Substitutions in a minibinder against Strigomonadinae FAD synthase

The starting design was a 66-residue minibinder that rested its second and third helices against FAD synthase from Strigomonadinae. Every structure and every effect on binding described here was predicted by computation, and none was measured.

Target sequence: MSGTQGYEASVSLIKKVFAQHTPEKIGVSFNAGKDSVLVVELLLNTVGREVLEKCPIFFFVEKEAEFEELTAFRREYMSLRLPGKKMLEFPAEDGLCAGLWRVKREIAIDVVFMGTRQDDPNGKYQFSDLAPTTEGWPPMLRACPLFYWTYSEVWKYTLHHHIPYCKLYDYGYTSIGSPSSTRPNDSLLLPDGTYGQAWTLVEHDRERSGRFVAGGD

Starting binder: GEAEMERITREAVLAVLKKYAGHGGTAQEHIIRAWREASRAAGITDKSEQFDVLKRARRIYNEIMS

Co-folded model of the target and the binder:
């Protein structure tokens, strides 16, 4: 069963944002992790490709090179779902706040769609799926279509709608950060020394247990 | 059907608990074993259907262990 209340909230949020802002002022933060993929899919299903193509779509380039699998998947996904759409790249070597300021200065968006869920570490400080940025960050609205979704609902939707995902999720990764700070989830370790697939994680509060201090939590 | 899958999955959870409960292991490990056995017994190989079996196995396990 799909996350009916969560899904309806996602659609309602997306419709509200596009009713209140022109698409050229609506940015989409897309790093090709499982959550950001669903944000793009929900946008495609709700407003259509023609409208979404008008929105700036971008990702941050951090100090450490990302997993090659993630880079390859992001390119493949964009070619499949938004052929011809150019991804914008913004440096964030000095942190995401500075990176988002660069976004604000260069493309002047008023709203950014993000894959943040309420149960993410930073999501607990946000009380709504649409909220202004905090002090010190560039002024804009953060729109989080997955805010009310659980880990299980993300994977159920992904698998039932045959949505592609980065192959690292098939090798025990449940949260993907920088290679030096990300390891497969030990909860998925199998007797033969390999790891199960991300969607088989049943203790959902352990989603980020493979992430370390150097790249974040 | 639903009744058949409920029965198959419950049998798998009970079998796993009978065999492994006294030997340690996490809820994750037990539920995954039950899910694999239930999927095998039902002939389910499609990922989306396997996810539904996993969700059922998790629910049944938690009911029994509560």

On binder helix 2, Gln28 hydrogen-bonded to the backbone of target Thr200 and Val202, while Ile31, Ile32 and Trp35 together covered target Trp199, Thr200 and Val202. On helix 3, Phe51 lay among target Ser152, Lys156, Leu159 and Trp199, with binder Gln50 and Leu54 also against that tryptophan. Polar links ran from binder Lys47 to target Tyr165 and Asp170, from Asp52 to target His160, and from Arg58 to the backbone of target Val202. Below, "the parent" means the best design so far, and all substitutions are in the binder.

1. Q28N was flagged for a possible large loss of affinity. In the parent, Gln28 bonded to the target backbone and leaned on target Leu201 and Val202, whereas the mutant could not be placed reliably. Asparagine keeps the amide but is one methylene shorter, so it probably could not reach the same partners. Gln28 stayed.

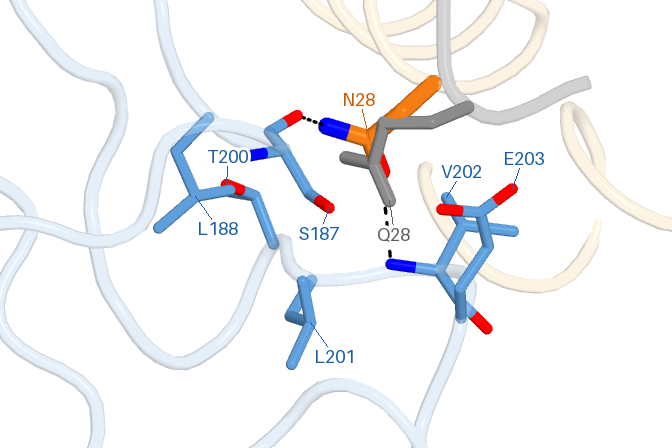
Q28N near target Thr200, Leu201 and Val202, with the old side chain in gray, the new one in orange and target residues in blue. Each close-up shows one of several predicted models, with close polar atoms joined by dashes; only those that persist from model to model count as bonds in the text.

2. D52A yielded a binder predicted to grip the target less firmly than the parent did. Asp52 had hydrogen-bonded to target His160, which alanine's methyl group cannot do. The mutant had no dependable pose, so blaming that lost bond is an inference. Asp52 was kept.

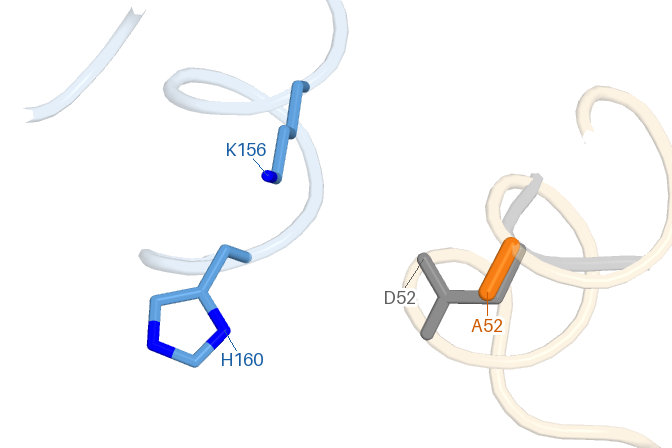
D52A beside target Lys156 and His160.

3. In comparison to the parent, the binder carrying W35S showed a loss of predicted affinity. Trp35 had spread its ring over target Trp199 and Thr200. How the mutant sat was uncertain, but a small, polar serine would probably leave much of that surface uncovered. The substitution was dropped.

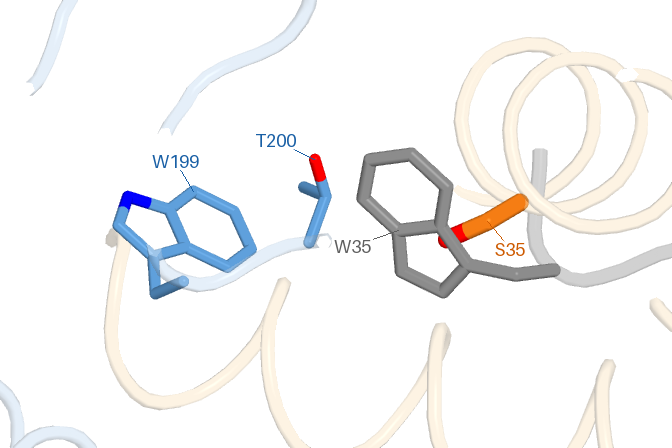
W35S with target Trp199 and Thr200.

4. Following Q28V, modelled binding was greatly reduced. No trustworthy placement emerged, and valine has no side-chain amide to replace the bonds from Gln28 to target Thr200 and Val202. Together with Q28N, this suggested that the position needed both reach and hydrogen bonding. The parent stood.

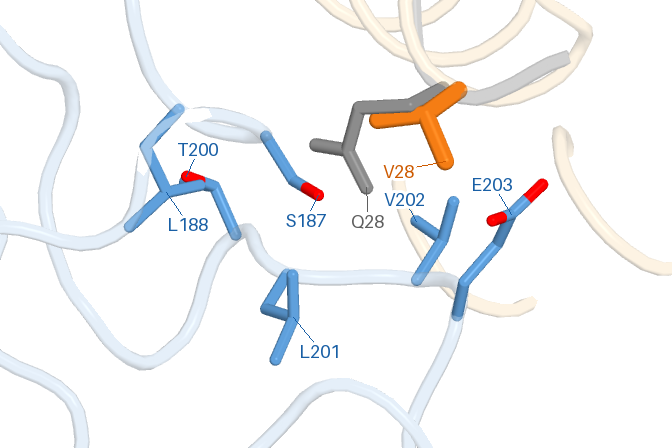
Q28V laid onto the parent's pose, near target Thr200, Leu201 and Val202.

5. Mutant E29Q had increased predicted affinity relative to the parent. Glu29, on helix 2, had made no lasting contact, and Gln29 only grazed target Leu189. Removing a negative charge beside this target loop may have helped, but so light a touch does not explain the gain. This mutant became the parent.

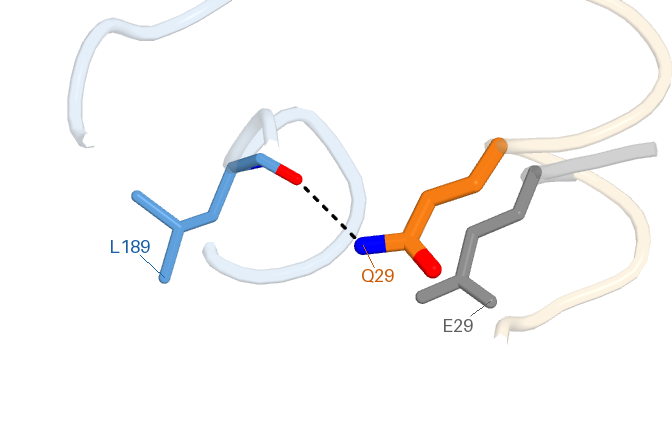
E29Q next to target Leu189.

6. F51P drew a flag for a possible steep drop in affinity. In this parent, Phe51 nestled among target Trp155, Lys156, Leu159 and Trp199, while the mutant's position was unresolved. Proline removes the aromatic ring and also lacks the backbone NH that a helix uses, so lost packing and a distorted helix 3 were both plausible causes. Phe51 remained.

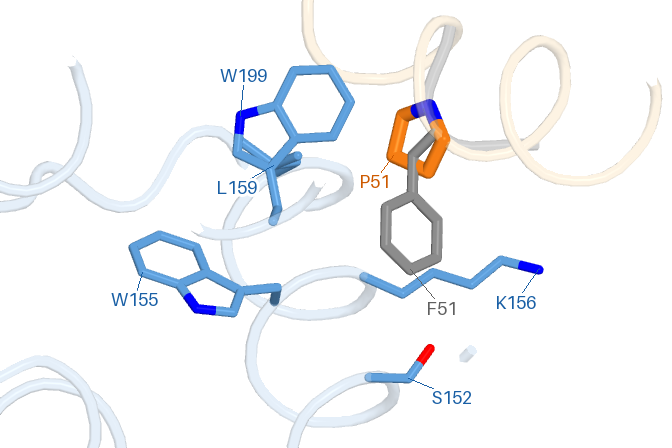
F51P among target Trp155, Lys156, Leu159 and Trp199.

7. R58M gave a binder expected to hold the target about as firmly as the parent. Met58, on helix 3, still touched target Val202 but lost arginine's hydrogen bond to its backbone, and binder Leu54 lost contact with the same valine. That bond apparently contributed little overall, or methionine's nonpolar packing made up for it. The substitution was not taken forward.

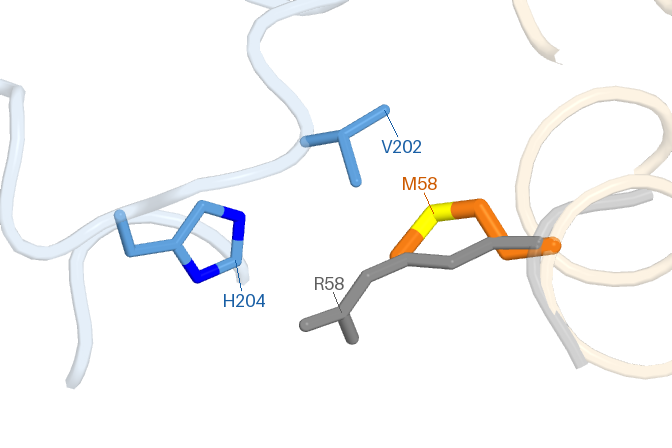
R58M with target Val202 and His204.

8. Compared with the parent, the binder carrying R58D showed a computed gain in affinity. Asp58 also stayed against target Val202 without the backbone bond. Elsewhere, binder Ile32 picked up target Leu190, and binder Lys47 left target Trp199. Since methionine had removed the positive charge without benefit, the negative charge or shorter side chain may have mattered, though the contacts do not settle it. R58D was carried forward.

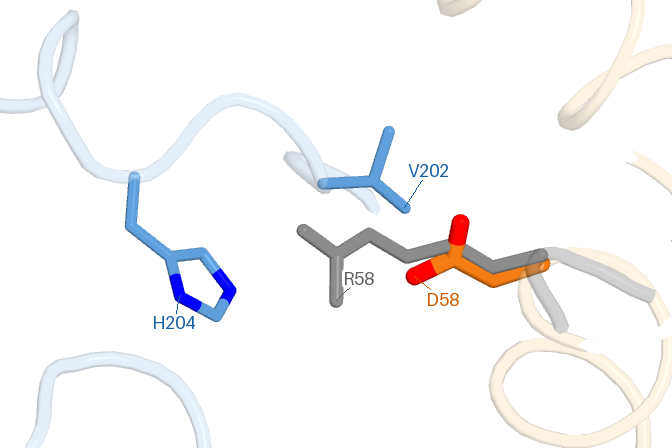
R58D with target Val202 and His204.

9. Following S48G, predicted binding was strongly enhanced. Ser48 had rested against target Leu159 and His160, whereas Gly48 hydrogen-bonded to His160 through its own backbone. Binder Asp46 also gained a hydrogen bond to target His162, and binder Gln29 reached target Pro191. Glycine usually costs helix stability, but here losing the side chain probably let the start of helix 3 settle closer to the target. S48G joined the parent.

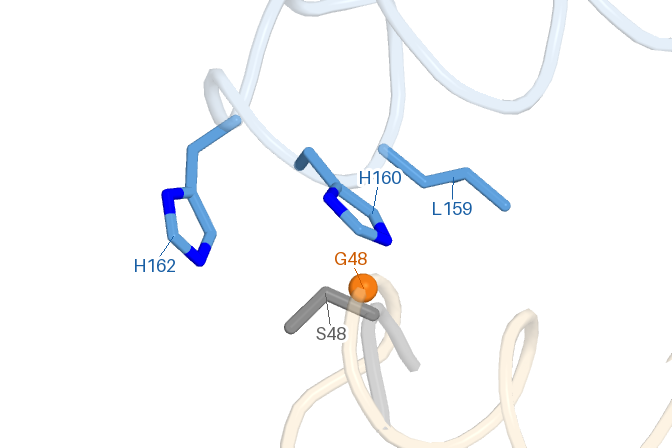
S48G beside target Leu159, His160 and His162.

10. Mutant R33L/D46L/Q50E had sharply decreased predicted affinity. In the parent, Arg33 on helix 2 touched target Pro191, Asp46 in a loop bonded to target His162, and Gln50 lay against target Trp199. The mutant gave no reliable pose. Leucine could not keep the Asp46 side-chain bond, and glutamate would put a charge against a largely nonpolar ring, but no substitution could be blamed individually. All three were discarded.

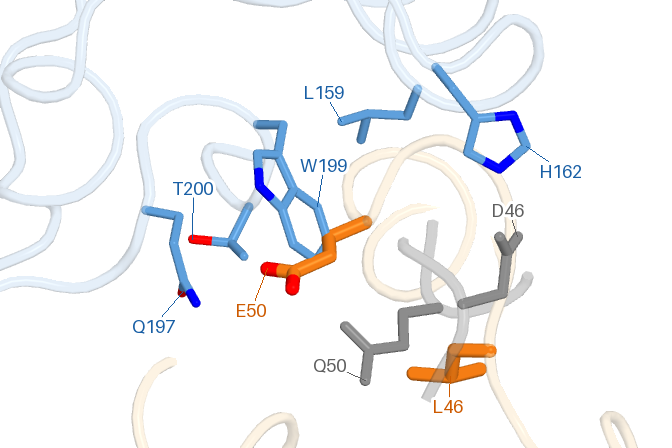
Q50E and D46L laid onto the parent's pose, with target His162, Gln197 and Trp199.

11. G25L/R33Y/W35Y was flagged as a possible affinity gain. Gly25, in a binder loop, had lacked a stable contact, while Leu25 met target Pro191. Tyr33 covered target Leu190 as well as the Pro191 that arginine had touched, although binder Gln29 lost that proline. Tyr35 kept tryptophan's contacts with target Trp199 and Thr200 and added a hydrogen bond to target Gln197. Fuller cover of a nonpolar loop and the new bond could both have helped, so the credit belongs to the set, which was carried forward whole.

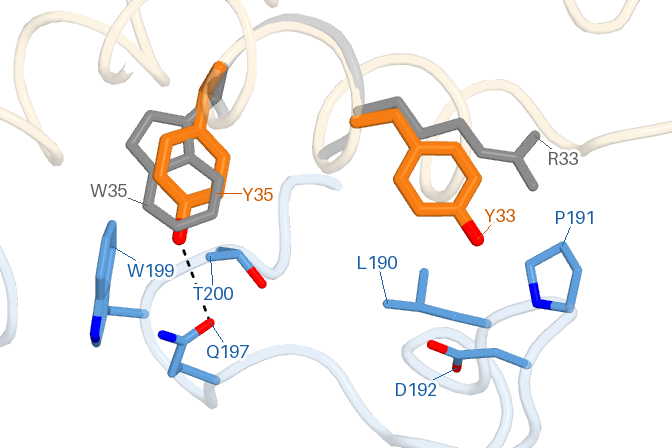
W35Y and R33Y with target Leu190, Pro191, Gln197 and Trp199.

12. L54M yielded a binder modelled to grip about as firmly as the parent. Met54 lay against target Trp199 and Thr200 just as Leu54 had, suggesting that another hydrophobic side chain of similar size could fill this spot on helix 3. Leu54 was retained.

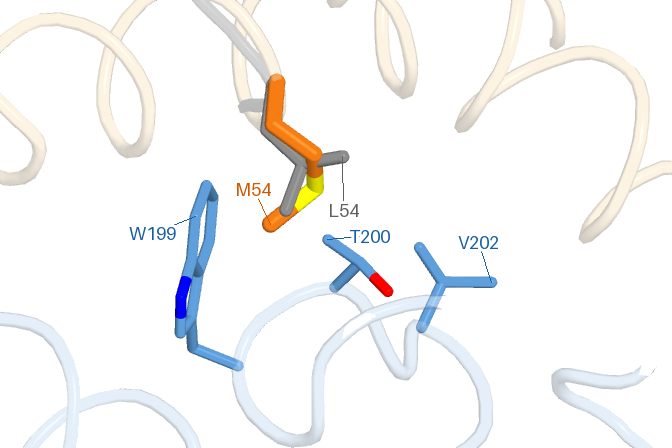
L54M near target Trp199, Thr200 and Val202.

13. Against the parent, the binder carrying Q28T/Y33R/L54I showed a large loss of computed affinity. Thr28 hydrogen-bonded to target Glu203, but gave up glutamine's bonds to the target backbone and its packing against target Leu188 and Leu201. Arg33 merely brushed target Pro191 and Asp192, where tyrosine had covered Leu190 and Pro191, and binder Gln29 lost target Leu190. Ile54 kept leucine's contacts. The earlier Gln28 mutants made Q28T a likely contributor, though it was not isolated here. The parent was unchanged.

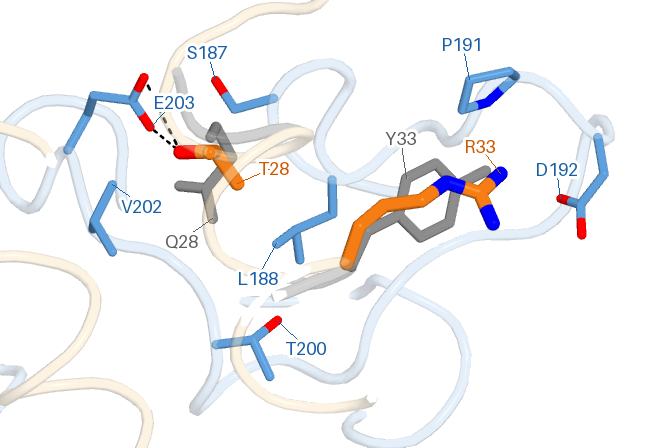
Q28T and Y33R with target Pro191, Asp192, Thr200, Val202 and Glu203.

14. Following Q50N/D52E/L54S, binding was predicted to be much reduced. Asn50 touched target Gln197 instead of Trp199, Glu52 lost aspartate's bond to target His160, and Ser54 no longer covered target Trp199 and Thr200. On helix 2, binder Gln29, Ile31 and Ile32 lost target Leu190, Val202 and Thr200, respectively. This hinted that the whole binder had shifted, without showing which substitution was responsible. None was kept.

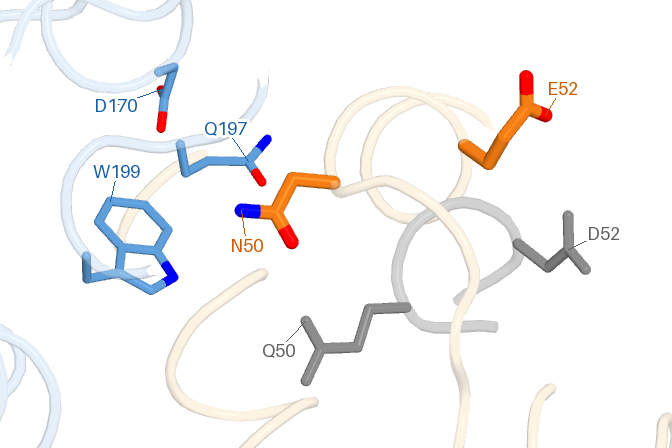
Q50N and D52E, with the parent laid onto the mutant's pose, near target Asp170, Gln197 and Trp199.

15. Mutant K47A roughly matched the parent in predicted affinity. Lys47, early in helix 3, had formed a salt bridge with target Asp170, bonded to target Tyr165 and lain along target Leu159. Ala47 only skimmed that leucine. Binder Phe51 gained target Ser152, while binder Gln50 lost target Trp199. The lysine's polar links may have barely repaid the cost of shedding water and fixing a flexible side chain. Lys47 stayed.

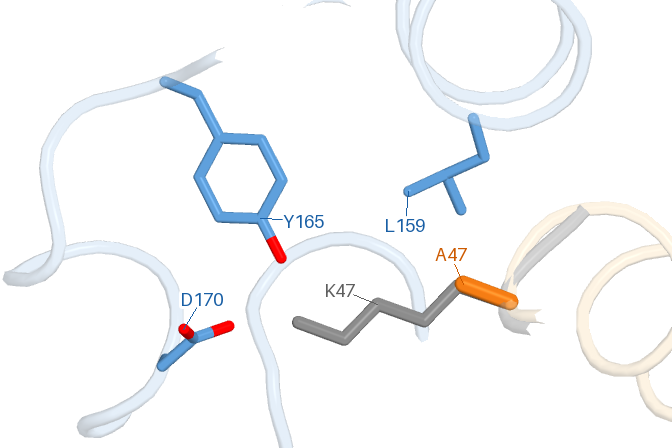
K47A with target Leu159, Tyr165 and Asp170.

The best design overall was mutant 11, which carried G25L/E29Q/R33Y/W35Y/S48G/R58D relative to the start. It was predicted to bind far better than the starting design, and its interface was modelled with confidence.

Final binder: GEAEMERITREAVLAVLKKYAGHGLTAQQHIIYAYREASRAAGITDKGEQFDVLKRADRIYNEIMS

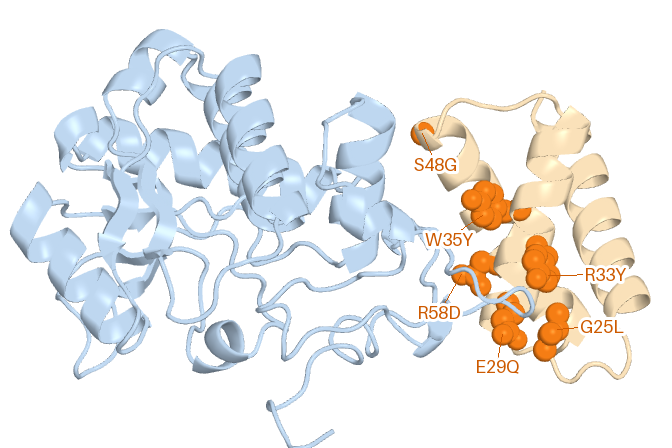
The whole final complex, with the target in pale blue, the binder in pale orange and side chains that differ from the start as orange spheres.

For this target, the predictions favored a binder with glutamine at 28 to reach the backbone of target Thr200 and Val202. Around target Trp199, they favored an aromatic ring at binder position 35, phenylalanine at 51 (compared only with proline), and leucine or methionine at 54. Facing target His160, they preferred glycine at 48 and aspartate at 52. Binder Gln29 and Asp58 each helped for less clear reasons, while Leu25 and Tyr33 on the target's Leu190–Pro191 loop were supported only as a set with Tyr35. The Lys47 salt bridge and the Arg58 hydrogen bond appeared dispensable. The predictions argued against shortening the binder's side chain at 28, serine at 35, proline at 51 and alanine at 52, and against the combinations that disturbed Gln50 along with Asp46 or with Asp52 and Leu54.